Engineer: The target is a TPR-like protein from Bacillariaceae: MVATCYKENWSIVFDSSIQRIEEQFQPSQLDNIILLNQPLIQRDEEEEYNNSVLKKILNDVQDAQTRYGLGHEKVAVSYSALGLIRLHMQRDPEAARRCHEYALTIFREKRLAKQIATTLNDIAFCYERLNLPDVALQHYGHSLRIFESERISEDNPQLISTRRAILRMQRR

The starting design is a 64-residue minibinder: MKLKLSKKFKKDLKEAIDNGDFSLIFAVMYVVDPELFEAFYSSDVSSAKSIIKAGKEKLKENEK

The predicted pose of the binder on its target:
Amino acid sequence: MVATCYKENWSIVFDSSIQRIEEQFQPSQLDNIILLNQPLIQRDEEEEYNNSVLKKILNDVQDAQTRYGLGHEKVAVSYSALGLIRLHMQRDPEAARRCHEYALTIFREKRLAKQIATTLNDIAFCYERLNLPDVALQHYGHSLRIFESERISEDNPQLISTRRAILRMQRR
Amino acid sequence: MKLKLSKKFKKDLKEAIDNGDFSLIFAVMYVVDPELFEAFYSSDVSSAKSIIKAGKEKLKENEK
């Protein structure tokens, strides 16, 4: 499941019709065509950029697995990075959640309490984006209890995010 | 591989810094500097102030 989830077919479609249009028109006409199509050009470039980022992090995960072995905390951190990229660049909160769940399994085995709390916060944010606020609040609550029992500093960015998220969920 | 930020992600990073959206700051930080991401994401002593400062510095580097 996880390996299949992270293998993407990088079929790059080159749009030669735009090149032919550019070859056929005067410079002032090309400026108008470019301006009218700018959102489409921007989205194509953004997709290619996002795909290149995903390809990079998938390679990084594989390299970490090869170097450190499955179940190592550095592999869990690489899955955390992959989850963040899936959420923010691929806009796929379910795929992101699965990445974080894998990282959580490793952090729990290693009994790394701070990383467990951080990962629960990441999972909760994915559930928020999946419009499951009750499940999200349960995970944020668990994360907060761990942060508090570990006496994590109040200026820790993940703790700040967890507290803000609980307040956000409670206003509903 | 070293990646530059897209126009969209430069805008998103600026907004994330202003709003304190650390999840997005960490995602963008990985894109431009994976070693820095690992240092801040795993650090016992990382702070919101230091992550925001690092994000602002990466914006400056990527605008050049």

What does the site look like?

Analyst: It is mostly helical. Target Tyr49, Val53, Leu84, His88 and Pro157 offer packing surfaces, among charged residues such as Glu46, Asp60 and Lys74. Every structure and outcome here is a computational prediction, not a measurement.

Engineer: The first step is M1F+L3A+F22L. Binder Met1 and Leu3 rest against target Lys56, Leu3 also against Val53, and binder Phe22 against target Pro157 and Ile160. Does this help or harm binding?

Analyst: It is predicted to harm it greatly. The pose shifts, and although binder Leu22 keeps target Pro157, Phe1 only grazes the target and Ala3 makes no lasting contact. A loosened N-terminal loop may contribute.

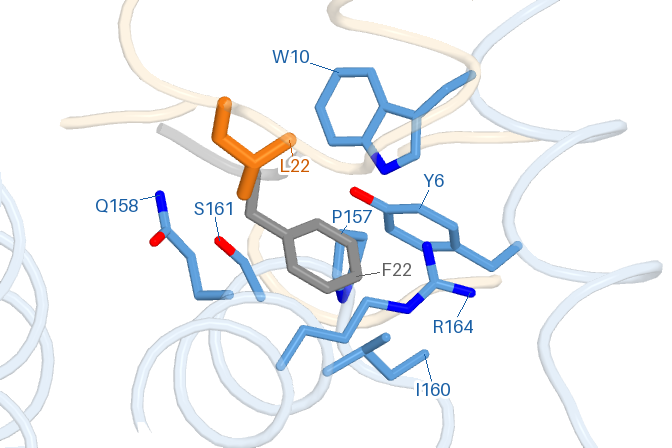
F22L near target Trp10, Pro157 and Ile160, with the old side chain gray, the new orange and target residues blue. In every panel, a dashed line is a polar contact in that particular model; only those that persist from model to model count as bonds in the text.

Engineer: Binder Asp12 has no steady partner, and Ser47 brushes target Asp155 and Pro157. Would you expect D12R+S47T to destabilise the complex?

Analyst: Yes, likely severely. The binder shifts, its Thr47 sits free, and its Arg12 approaches target Arg91. Repulsion is possible, but neither mutation is isolated.

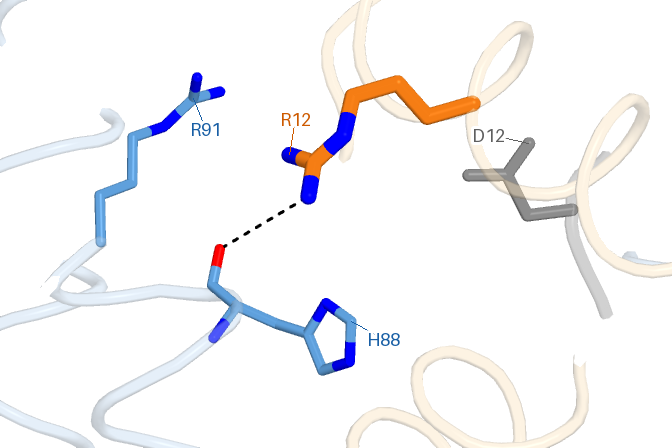
D12R near target His88 and Arg91, with the old binder laid onto the new pose.

Engineer: Binder Leu24 lies against target His88, and Asp44 skims target Lys114. How would L24F+D44N fare?

Analyst: Likely far worse than the best design so far. The pose shifts, yet binder Phe24 keeps target His88 and Asn44 hydrogen-bonds to target Lys114. The contacts don't explain the loss.

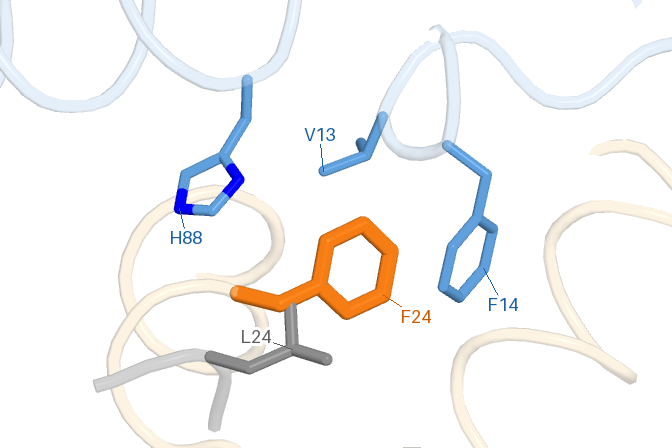
L24F beside target Val13, Phe14 and His88.

Engineer: Binder Phe9 touches target Tyr49, Asn50 and Met89, while Ala27, in binder helix 2, faces target Leu84 and His88. Does F9Y+A27I gain or lose affinity?

Analyst: It loses much predicted affinity. Binder Tyr9 adds hydrogen bonds to target Glu46 and Asn50, but binder Ser23 loses its bond to target His88. The bulkier isoleucine may crowd that histidine.

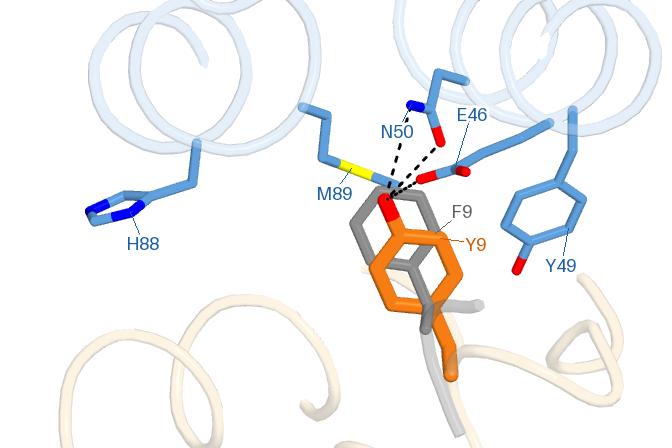
F9Y among target Glu46, Tyr49, Asn50 and Met89.

Engineer: Is the binder improved by L5Y+A27E? It replaces that same alanine and Leu5, which grazes target Tyr49.

Analyst: It appears not; predicted binding worsens sharply, and no reliable pose emerges. Burying a charge against target Leu84 could be costly.

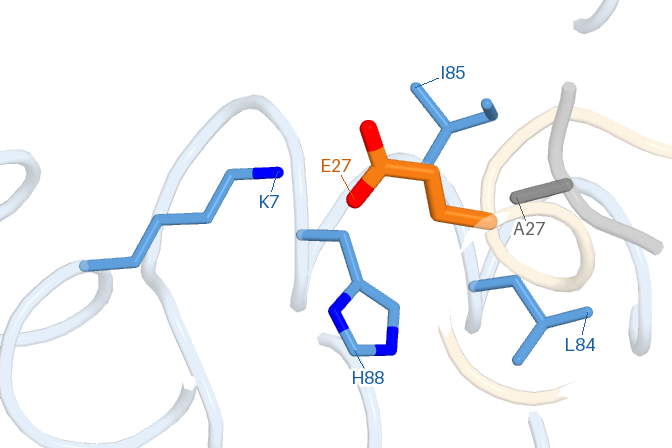
A27E near target Leu84, Ile85 and His88.

Engineer: Is F22N+S23K+A27R likely to hurt the interaction? In the binder, Phe22 covers target Pro157, Ser23 bonds to target His88, and Ala27 meets target Leu84.

Analyst: Yes, it likely hurts badly. The binder cannot be placed with confidence. Polar and charged replacements plausibly spoil helix 2's packing face.

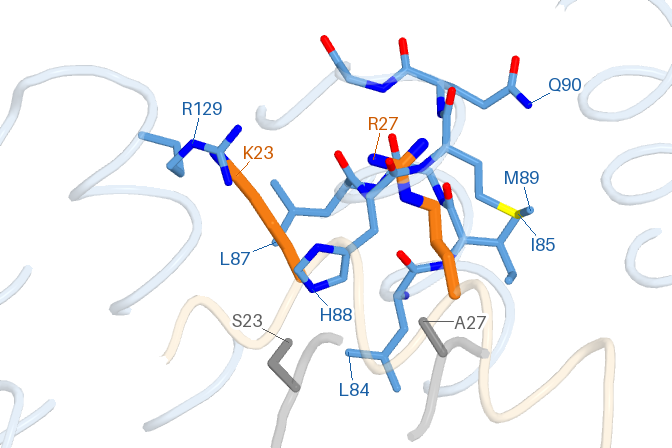
A27R and S23K near target Leu84, His88 and Arg91, with the variant laid onto the earlier pose.

Engineer: Binder Val31 touches target Val53 and Met89, Glu38 forms a salt bridge with target Lys74, and Ala48 shares a backbone hydrogen bond with target Asp155. Does V31L+E38K+A48M help or harm?

Analyst: It harms predicted binding. In a different pose, binder Leu31 adds target Ile85, but the salt bridge and backbone bond disappear. Reversing the charge facing target Lys74 may be partly responsible.

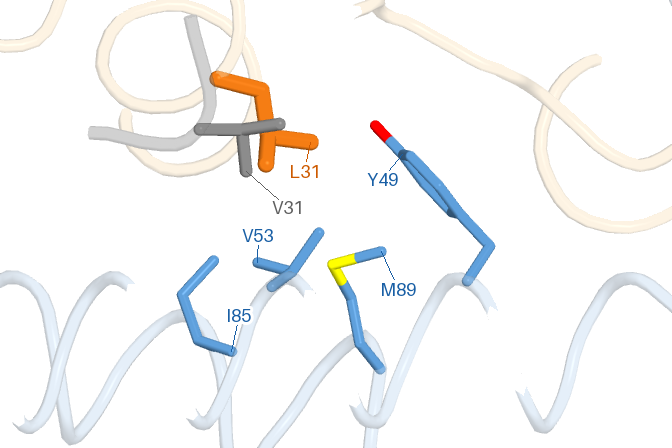
V31L near target Val53, Ile85 and Met89, with the old binder laid onto the new pose.

Engineer: Would S6A+A27E destabilise the complex? Binder Ser6 leans on target Tyr49, and Ala27 on target Leu84 and His88.

Analyst: Yes, probably greatly, with no dependable pose. Every larger residue tried at binder position 27 accompanies a large predicted loss, suggesting limited room, though none is tried alone.

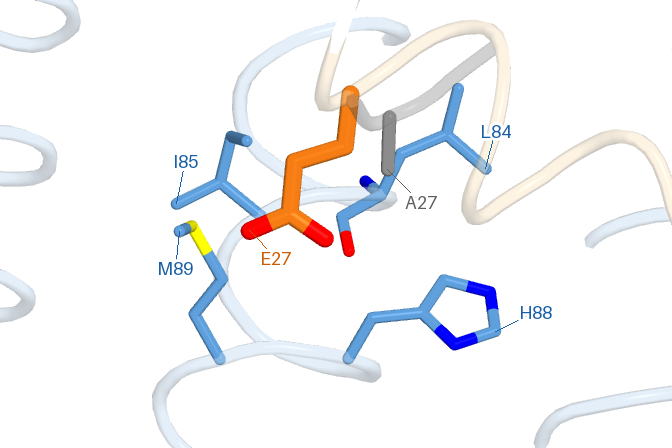
A27E near target Leu84 and His88, with the variant laid onto the earlier pose.

Engineer: How would F26L+Y30F+E38A fare? Besides the salt-bridging Glu38, it changes binder Phe26, on target Pro157 and Gln158, and binder Tyr30, hydrogen-bonded to target Asp60.

Analyst: Likely far worse, in a different pose. Binder Leu26 moves to target Leu84, while Phe30 retains the tyrosine's packing without its hydrogen bond. With the salt bridge also gone, the binder may lack polar contacts that orient it.

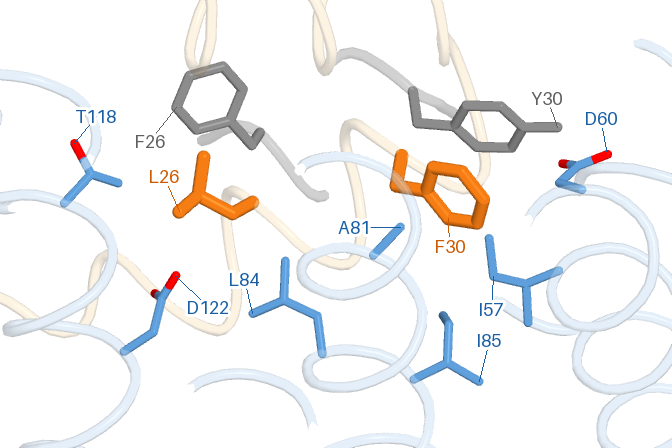
Y30F and F26L near target Ile57, Asp60 and Leu84, with the old binder laid onto the new pose.

Engineer: Binder Pro34 and Asp44 only brush target Lys56 and Lys114, respectively. Does P34W+D44W gain or lose affinity?

Analyst: It is predicted to lose heavily. No trustworthy pose results, so contacts offer no explanation.

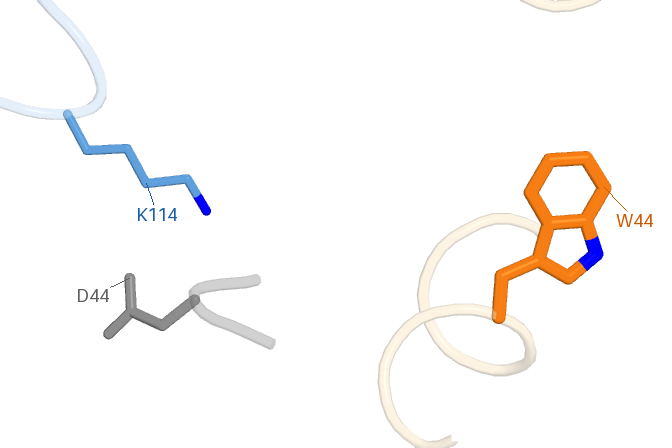
D44W beside target Lys114, with the variant laid onto the earlier pose.

Engineer: Is K8F+F9L+S47T an improvement? Binder Lys8 pairs with target Glu46, Phe9 sits against target Tyr49, Asn50 and Met89, and binder Ser47 grazes target Asp155.

Analyst: It appears not; modelled binding worsens. The binder docks differently, and none of the new side chains holds a contact. Losing the salt bridge may help release helix 1.

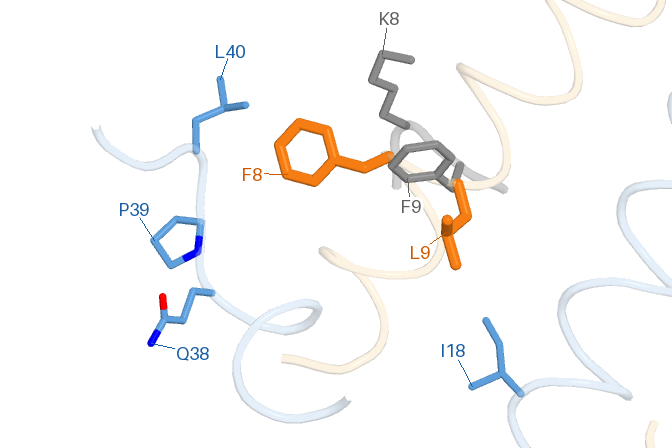
F9L and K8F with target Ile18, Pro39 and Leu40, the old binder laid onto the new pose.

Engineer: Is F26T+D44W+I51P likely to hurt? Binder Phe26 covers target Pro157, while Asp44 and Ile51 lightly touch target Lys114 and Pro157, respectively.

Analyst: Yes, it likely hurts. Binder Trp44 reaches target Phe147 and Ile152, but Thr26 scarcely engages, and the shifted pose loses N-terminal contacts. Proline may also disturb helix 4.

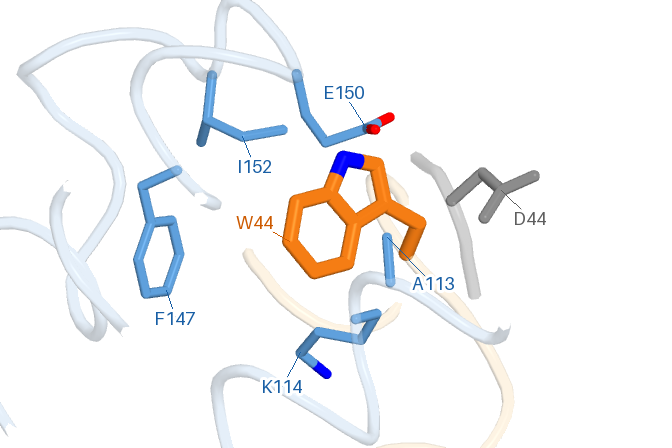
D44W among target Lys114, Phe147 and Ile152.

Engineer: Binder Met1 meets target Lys56, Leu24 meets target His88, and Ile51 skims target Pro157. Does M1S+L24T+I51W help or harm?

Analyst: It is expected to harm binding. Binder Trp51 finds target Trp10 and Pro157 in a shifted pose, but Ser1 lets go and Thr24 hardly reaches target His88. The smaller polar residues probably sacrifice useful packing. The starting design remains the best design so far.

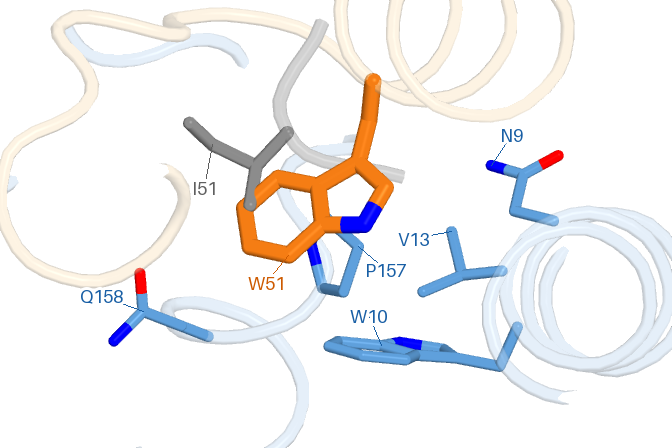
I51W near target Trp10 and Pro157.

Engineer: Would F9L+D12R destabilise the complex? Binder Phe9 contacts target Tyr49, Asn50 and Met89, and binder Asp12 has no steady partner.

Analyst: No, the complex is likely stabilised, and both mutations carry forward. Binder Leu9 keeps target Tyr49, Ser6 gains a hydrogen bond to target Glu46, and Arg12 bonds to the backbone of target His88 despite nearby Arg91. Each mutation appears in an earlier losing combination, so context seems important; perhaps the smaller leucine lets arginine reach that backbone.

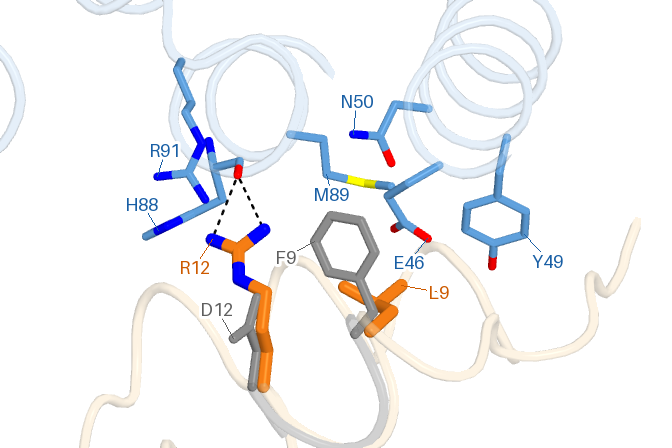
F9L and D12R near target Tyr49, His88 and Arg91.

Engineer: How would S42T+S46V+S47T fare against this new design? These binder serines only graze the target: Ser42 around target Val77 and Gln115, the others along target Asp155 to Pro157.

Analyst: Likely better, and all three are kept. Binder Thr42 packs against target Val77 and makes a backbone hydrogen bond to Gln115. Binder Val46 meets target Pro157, and Thr47 meets target Asp155. Slightly larger, branched side chains plausibly fill gaps, though none earns individual credit.

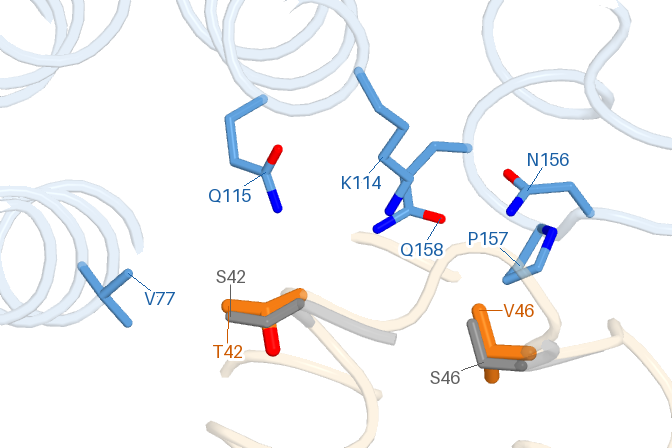
S46V and S42T near target Val77, Gln115 and Pro157.

Engineer: Binder Leu3 and Val31 both touch target Val53, and Leu3 also target Lys56. Does L3M+V31I gain or lose affinity?

Analyst: Neither; predicted affinity is about the same, so the mutations are not kept. Binder Met3 adds target Ser52, and Ile31 adds target Ile85 and Met89, but binder Met1 stops packing against target Lys56. The changes may cancel.

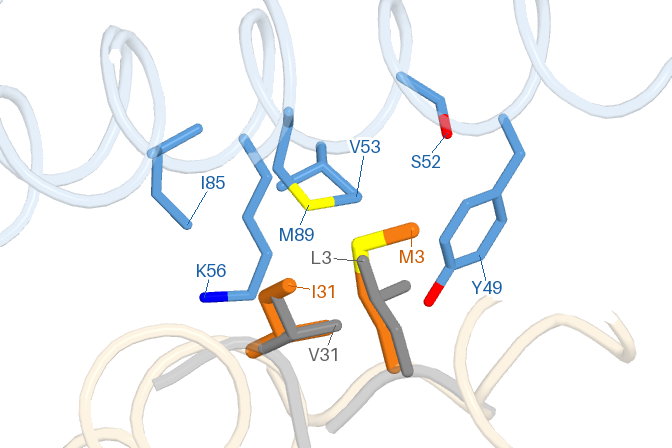
V31I and L3M near target Ser52, Val53, Ile85 and Met89.

Engineer: Which design is best overall?

Analyst: The one carrying F9L+D12R+S42T+S46V+S47T, predicted to bind far better than the start, with a confidently modelled interface: MKLKLSKKLKKRLKEAIDNGDFSLIFAVMYVVDPELFEAFYTSDVVTAKSIIKAGKEKLKENEK

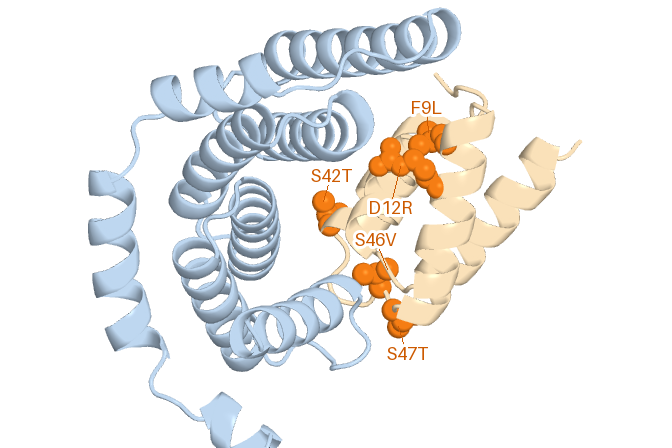
The final complex, target pale blue and binder pale orange, with side chains that differ from the start as orange spheres.

Engineer: What does this target want from a binder?

Analyst: The predictions favor a largely hydrophobic face on binder helices 2 and 3: aromatic Phe22 and Phe26 over target Pro157, Leu24 against target His88, and Phe37 and a small Ala27 against target Leu84. They favor keeping the polar links from binder Tyr30, Glu38 and Tyr41 to target Asp60, Lys74 and Asp122, respectively.

At the binder's edges, they favor sizeable nonpolar residues at 1 and 3, Leu9 together with Arg12, and small branched residues at 42, 46 and 47. They disfavor bulk or charge at 27, removing the polar links, and adding tryptophans at the rim. Since mutations always come in groups here, these single-position preferences remain inferences.